# Minibinder design review: an antitoxin target

The target is a bacterial antitoxin Xre/MbcA/ParS-like toxin-binding domain-containing protein.

Target sequence: MASAVATIIDGLRQRGGLKGTDVANIATVSPATVSRWMSGTSFPHPKTQLLISDLRYVVDRLAELYNPEETRVWLYSKHRLLNGERAIDLIHSGRADEVLAVIESLDEGSYT

Starting binder: SKLKQEALDVIFEFMYAARRLGGRLLSPEIKKKFLKAVDKYGDPRDILIAFAPELKANYGNYSPEARKVVDKFIAVADKAKAAKEAGEDDDD

Computed backbone of the complex, before any changes:
């Protein structure tokens, strides 16, 4: 009976190539804290859950276009359409909407 | 605790569905109310209790797809409220 957060993080690895240390960095917690979430011995604060939810949704959208390694690269790359910022940094800052808008343009074949 | 974990699971499912369905589930105005509840309470059980009335008030506007996640939100919120009124607080 895995918690939703454990399931989310496992999916981030499988679909987006993101390890627990990536999640720890984005959530601004220690890797040990993420391990405790995975084992069910602690739970993230709801604000942190929202951040991880946004990250998972973005990863799921990118997985329609890319394999896990490509998805990770995309998240950590600077993009002209994101004004030279990395998607991972925008998601951390609560700006997942901007990332999703760019992903929609990729579906339309207009990303350059 | 089972109920705290259930409430966190609901928050994930609700926000994920809100991303997919957009304003059909969570208009910008209603999203602000949800985030205020998240800021105010911290505990996922209390967040659900505080926000569930908003979902109930707008229930007639939801599509069948949106109602799947709204129903679960309300059900867990009701469960959390009942447990709180019975004096069953689970301090995990």
């Amino acid at each position: 009976m895995a918690s939703a957060v454990a399931t989310i993080i496992d999916g981030l690895r499988q679909r987006g190539g993101l390890k627990g240390t990536d999640v720890a960095n984005i959530a601004t917690v220690s890797p040990a804290t993420v391990s405790r979430w995975m084992s069910g011995t602690s739970f993230p604060h709801p604000k942190t859950q929202l951040l991880i939810s946004d990250l998972r949704y973005v990863v799921d959208r990118l997985a329609e276009l890319y394999n896990p390694e490509e998805t990770r690269v995309w998240l950590y790359s600077k993009h002209r359409l994101l004004n030279g910022e990395r998607a991972i940094d925008l998601i951390h800052s609560g700006r997942a909407d901007e990332v999703l808008a760019v992903i929609e343009s990729l579906d339309e074949g207009s990303y350059t | 605790s089972k109920l705290k974990q259930e409430a966190l699971d609901v928050i994930f499912e609700f926000m994920y569905a809100a991303r997919r369905l957009g304003g059909r589930l969570l208009s910008p105005e209603i999203k602000k109310k949800f985030l205020k509840a998240v800021d105010k309470y911290g505990d996922p059980r209390d967040i659900l209790i505080a926000f569930a009335p908003e979902l109930k008030a707008n229930y007639g506007n939801y599509s069948p797809e949106a109602r799947k996640v709204v129903d679960k939100f309300i059900a867990v919120a009701d469960k959390a409220k009942a447990a709180k009124e019975a004096g069953e607080d689970d301090d995990d």

All structures and binding outcomes here come from computation, not measurement.

## Round 1: p.Tyr16Phe

With p.Tyr16Phe in the binder's first helix, predicted affinity falls sharply. Tyrosine lies against target Arg56, Tyr57 and Asp60 and hydrogen-bonds to Asp60. Phenylalanine still meets Arg56 and Tyr57 but loses Asp60, suggesting that the bond from hydroxyl to carboxylate matters greatly. The starting binder remains the working design.

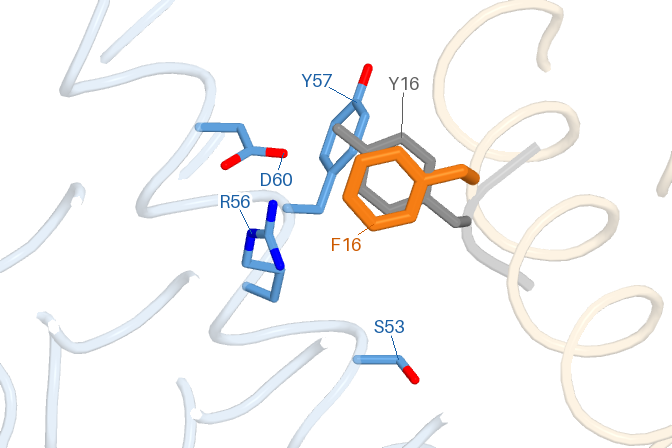
Binder p.Tyr16Phe, with the old side chain gray, the new one orange, and target Ser53, Arg56, Tyr57 and Asp60 blue. Throughout, dashed lines are the polar contacts of just the one model drawn; the text goes by what most predictions agree on, which may be fewer bonds.

## Round 2: p.Gln5Ala

The first-helix substitution p.Gln5Ala leaves predicted affinity about level. Glutamine touches target Ser3 and Phe43, while alanine reaches only Phe43, so the Ser3 contact seems dispensable. The working design keeps Gln5.

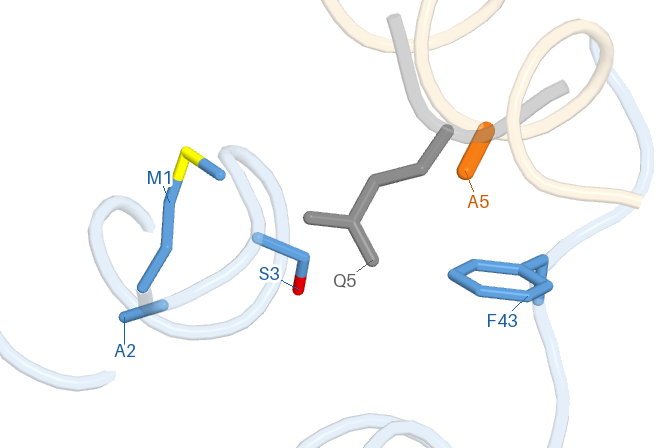
Binder p.Gln5Ala beside target Met1, Ala2, Ser3 and Phe43.

## Round 3: p.Ala77Gly

Predicted affinity holds steady with p.Ala77Gly in the binder's fourth helix. Neither residue makes lasting contact with the target, which probably explains the indifference. Alanine stays.

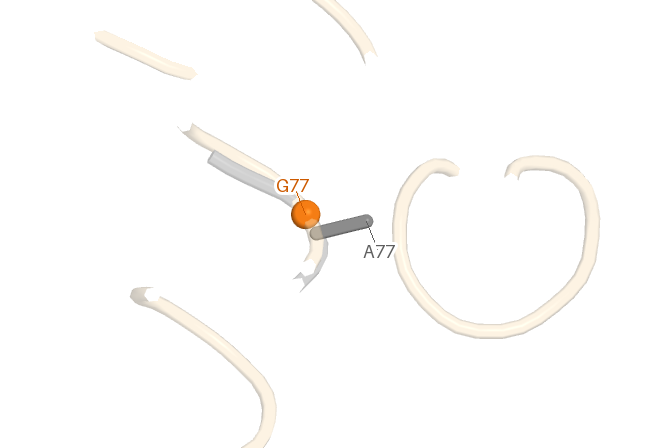
Binder p.Ala77Gly, with no target residue near enough to draw.

## Round 4: p.Gln5Leu

Back in the first helix, p.Gln5Leu makes predicted affinity fall and is dropped. Leucine meets target Ser3 and Phe43 just as glutamine does. Elsewhere, binder Leu8 and Pro44 lose target Pro46, while binder Lys4 gains target Phe43 and binder Phe12 gains target Ala4 and Val5. These mixed shifts offer no clear explanation.

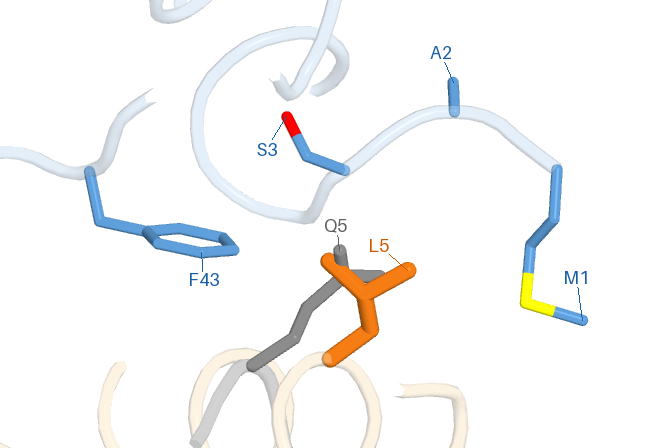
Binder p.Gln5Leu with target Met1, Ala2, Ser3 and Phe43.

## Round 5: p.Asp9Tyr

With p.Asp9Tyr in the first helix, predicted affinity rises. Aspartate touches target Ala4 and hydrogen-bonds to its backbone; tyrosine gives up that bond but rests against both Ala4 and Thr7. Binder Gln5 takes over the backbone bond, while binder Asp39 loses its salt bridge to target Lys47. The ring's broader coverage plausibly accounts for the gain, and Tyr9 enters the working design.

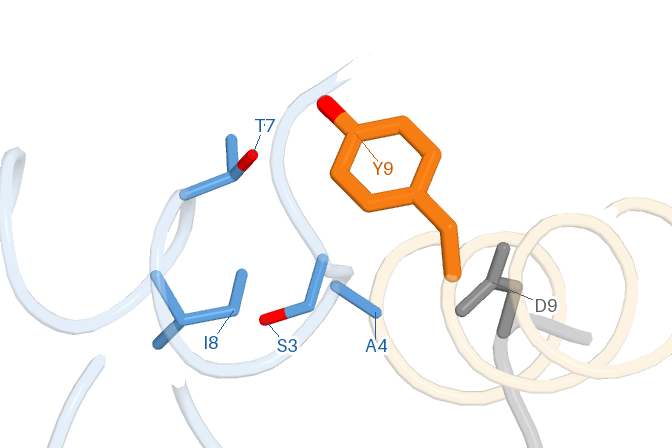
Binder p.Asp9Tyr beside target Ser3, Ala4, Thr7 and Ile8.

## Round 6: p.Phe12Ile

One helical turn along, p.Phe12Ile has little effect on predicted affinity. Phenylalanine now sits among target Ala4, Val5, Ile8, Gln49 and Ile52. Isoleucine retains only Ile8 but adds packing and a backbone hydrogen bond with target Ser53, which may compensate. Phenylalanine is retained.

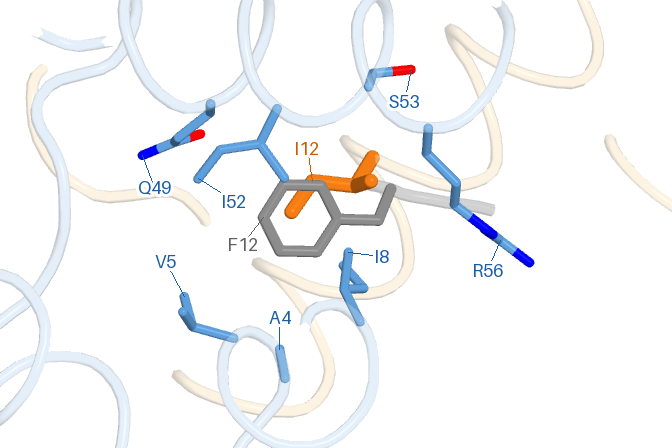
Binder p.Phe12Ile among target Ala4, Val5, Ile8, Gln49, Ile52 and Ser53.

## Round 7: p.Ile47Val

The third helix takes p.Ile47Val, and predicted affinity rises. Isoleucine has no stable target contact in the working design, whereas valine meets target Pro46. Binder Leu8 gains a backbone hydrogen bond to target Gln49, binder Ile11 reaches the same residue, and binder Val38 regains target Lys47, although target Ala4 loses some packing. The smaller side chain may let the helices settle closer here. Val47 is carried forward.

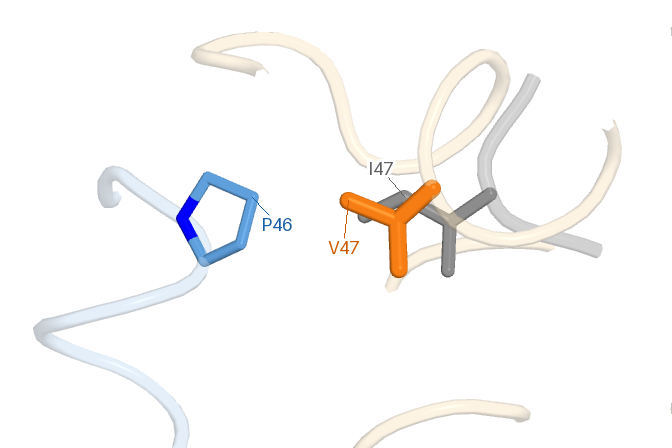
Binder p.Ile47Val next to target Pro46.

## Round 8: p.Lys4Glu

After p.Lys4Glu, early in the first helix, predicted affinity is essentially unchanged. Both side chains lean on target Phe43, so this contact appears insensitive to the sign of the charge. Lysine stays.

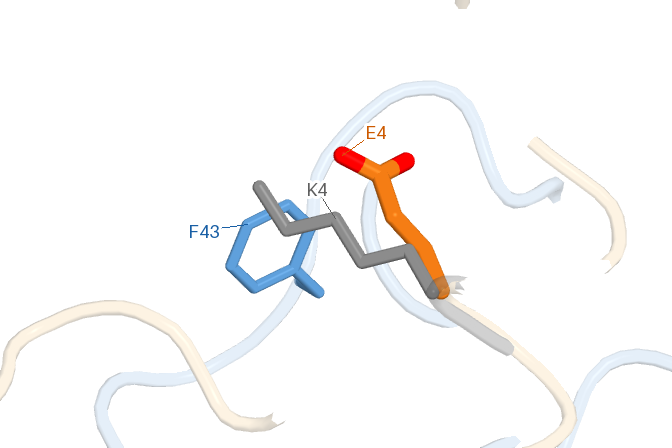
Binder p.Lys4Glu beside target Phe43.

## Round 9: p.Leu35Tyr

In the second helix, p.Leu35Tyr yields much the same predicted affinity. Either residue touches target Leu50, and the larger ring finds no additional partner. The working design keeps leucine.

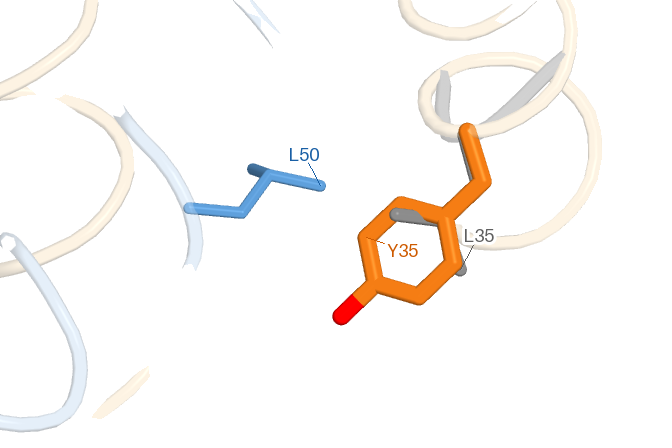
Binder p.Leu35Tyr with target Leu50.

## Round 10: p.Glu13Lys

The first-helix charge reversal p.Glu13Lys leaves predicted affinity about where it is. Glutamate forms a salt bridge with target Arg56, while lysine has no persistent partner, so the bridge seems to contribute little. The substitution is set aside.

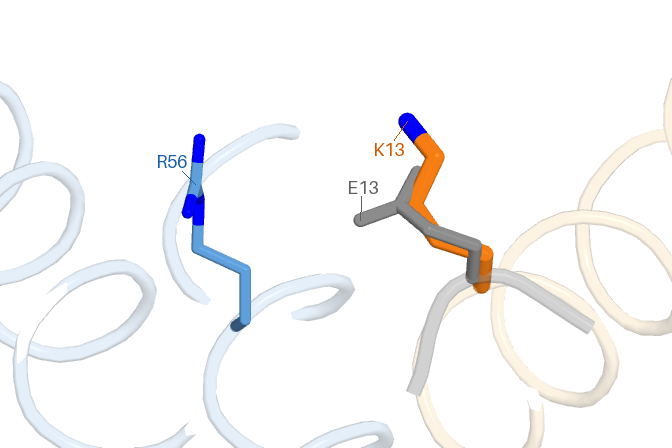
Binder p.Glu13Lys near target Arg56.

## Round 11: p.Leu8Met

With p.Leu8Met in the first helix, predicted affinity scarcely moves. Both residues contact target Phe43 and Pro44 and make a backbone hydrogen bond with target Gln49. Methionine trades packing against Gln49 for target Val5, apparently an even exchange. Leucine is retained.

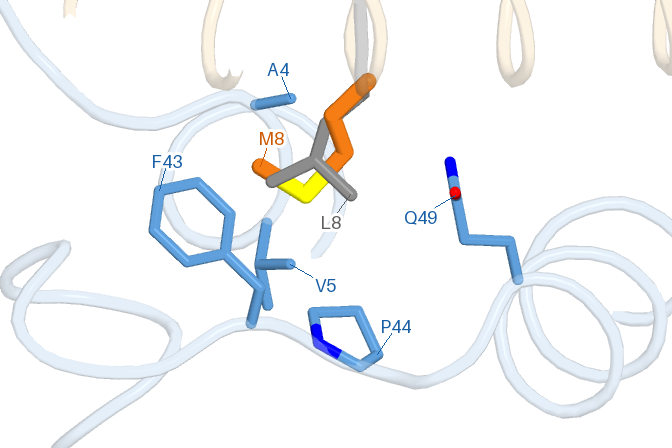
Binder p.Leu8Met among target Ala4, Val5, Phe43, Pro44 and Gln49.

## Round 12: p.Lys36Glu

The second-helix substitution p.Lys36Glu makes no appreciable difference to predicted affinity. Neither side chain consistently reaches the target, in keeping with that result, and lysine stays.

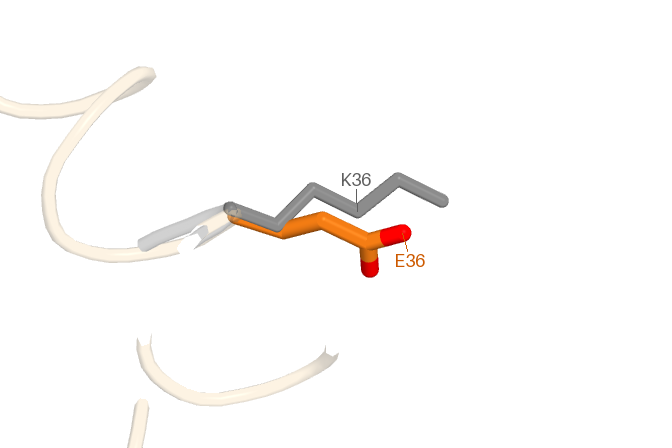
Binder p.Lys36Glu, with no target residue within drawing range.

## Round 13: p.Lys4Arg and p.Gly42Pro

When p.Lys4Arg in the first helix accompanies p.Gly42Pro in the loop after the second, predicted affinity falls. Arginine preserves the contact with target Phe43, but proline loses glycine's glancing contact with target His45 and Pro46. Target Gln49 loses its hydrogen bond with binder Leu8 and its packing with binder Ile11, and binder Val38 leaves target Lys47. A stiffer loop could alter the fit, though neither substitution is tested alone. Both are dropped.

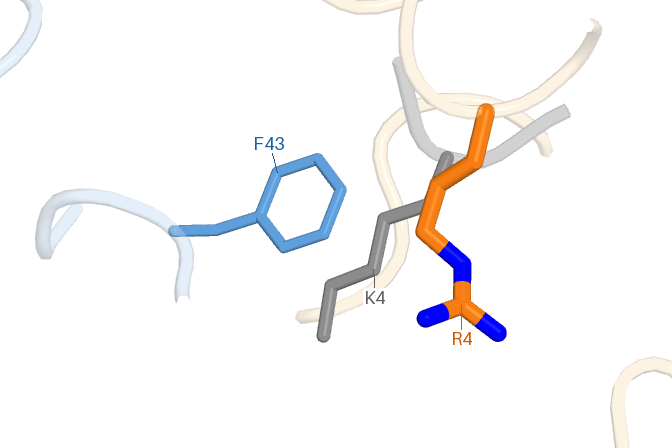
Binder p.Lys4Arg beside target Phe43.

## Round 14: p.Leu8Ser and p.Ile11Leu

The first helix receives p.Leu8Ser and p.Ile11Leu together, and predicted affinity rises. Binder Ser8 keeps the backbone hydrogen bond with target Gln49 but sheds leucine's packing against target Phe43, Pro44 and Gln49. Binder Leu11 holds Gln49 and adds target Pro46. Nearby, binder Phe12 reaches target Pro44, and binder Tyr16 gains a backbone hydrogen bond with target Ser53. Serine may make room for its neighbours, but the credit belongs to the pair, and both join the working design.

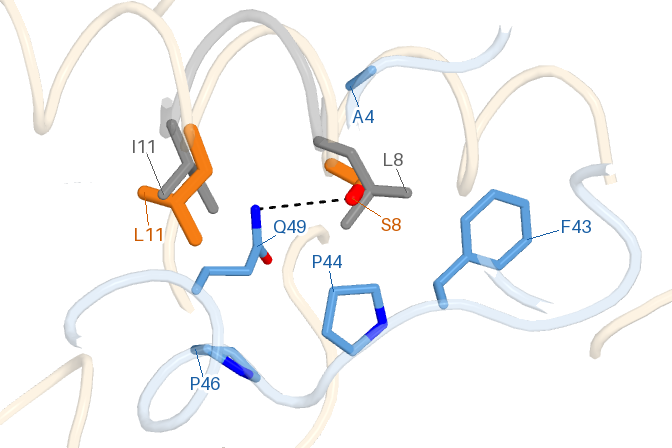
Binder p.Leu8Ser and p.Ile11Leu with target Ala4, Phe43, Pro44, Pro46 and Gln49.

## Round 15: p.Leu11Tyr and p.Phe12Trp

Combining p.Leu11Tyr and p.Phe12Trp in the first helix brings a fall in predicted affinity. Tyrosine keeps leucine's partners and hydrogen-bonds to the backbone of target Pro46. Tryptophan bonds to target Gln49 and touches Ser53, but loses target Val5 and Pro44. The backbone hydrogen bonds of binder Ser8 and Tyr16 also disappear, so the adjacent large rings may crowd the interface. Neither is kept.

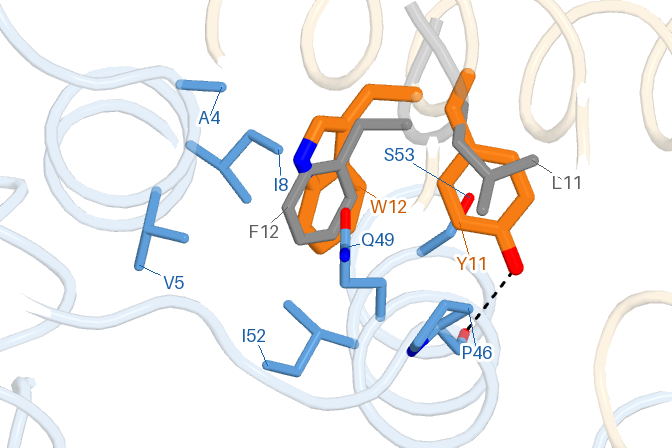
Binder p.Leu11Tyr and p.Phe12Trp among target Val5, Ile8, Pro46, Gln49, Ile52 and Ser53.

## Round 16: p.Gln5Trp and p.Phe12Trp

Pairing p.Gln5Trp with p.Phe12Trp in the same helix leaves predicted affinity roughly level. Binder Trp5 extends from target Phe43 across Gly40, Thr41 and Ser42, while binder Trp12 keeps all of phenylalanine's partners. This hints that the previous fall involves binder Tyr11, although Trp5 could be masking a cost of Trp12. The working design is unchanged.

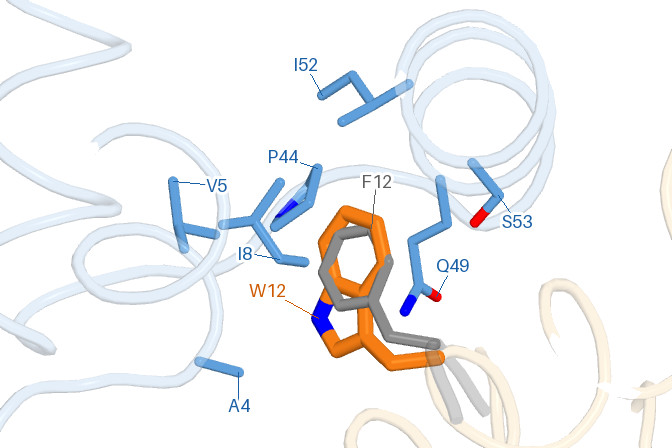
Binder p.Phe12Trp among target Ala4, Val5, Ile8, Pro44, Gln49 and Ile52.

## Round 17: p.Pro44Ser and p.Gly87Glu

With p.Pro44Ser in the binder's third helix and p.Gly87Glu in a loop near its end, predicted affinity stays about the same. Serine exchanges proline's packing against target Pro46 for a hydrogen bond to target Gln49, perhaps of similar worth. Binder position 87 has no lasting target contact either way. Neither substitution is adopted.

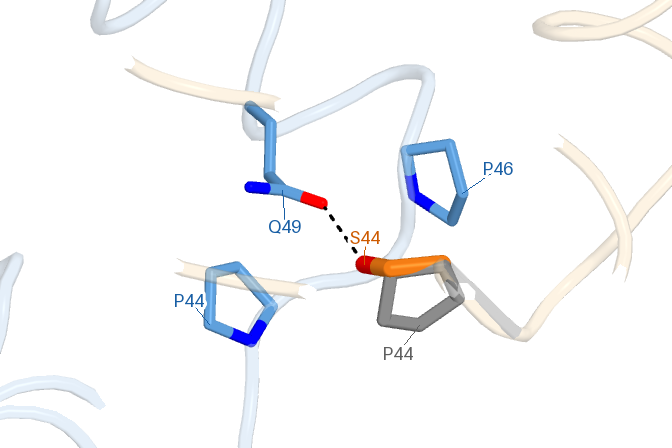
Binder p.Pro44Ser beside target Pro44, Pro46 and Gln49.

## The final design and what the target wants

The best design is that of round 14, carrying p.Leu8Ser, p.Asp9Tyr, p.Ile11Leu and p.Ile47Val. Its predicted affinity is far above that of the start, and its interface is modelled with confidence.

Final binder: SKLKQEASYVLFEFMYAARRLGGRLLSPEIKKKFLKAVDKYGDPRDVLIAFAPELKANYGNYSPEARKVVDKFIAVADKAKAAKEAGEDDDD

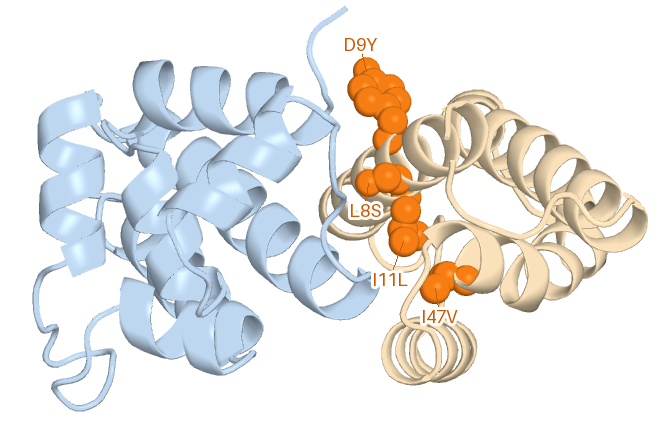
The final complex, with the target pale blue, the binder pale orange and side chains that differ from the start as orange spheres.

The predictions favor an interface carried by the binder's first helix. The clearest preference is tyrosine at position 16, hydrogen-bonded to target Asp60. Binder position 12 suits a hydrophobic side chain near target Ile8, with phenylalanine and isoleucine comparable, and position 9 prefers tyrosine to aspartate beside target Ala4. Binder Met15 covers target Gln49, Leu50 and Ser53, and binder Arg19 forms salt bridges with target Asp54 and Asp97, though neither position is varied.

Around target Pro46 and Gln49, the predictions favor modest side chains on the binder: valine at 47, and serine at 8 together with leucine at 11. Binder Leu35, Val38 and Asp39 extend the interface over target Leu50, Pro46 and Lys47. Charge reversals at binder positions 4, 13 and 36 offer no predicted benefit. The changes to avoid, by these predictions, are removing the binder's Tyr16 hydroxyl, placing leucine at 5, and combining Arg4 with Pro42 or Tyr11 with Trp12.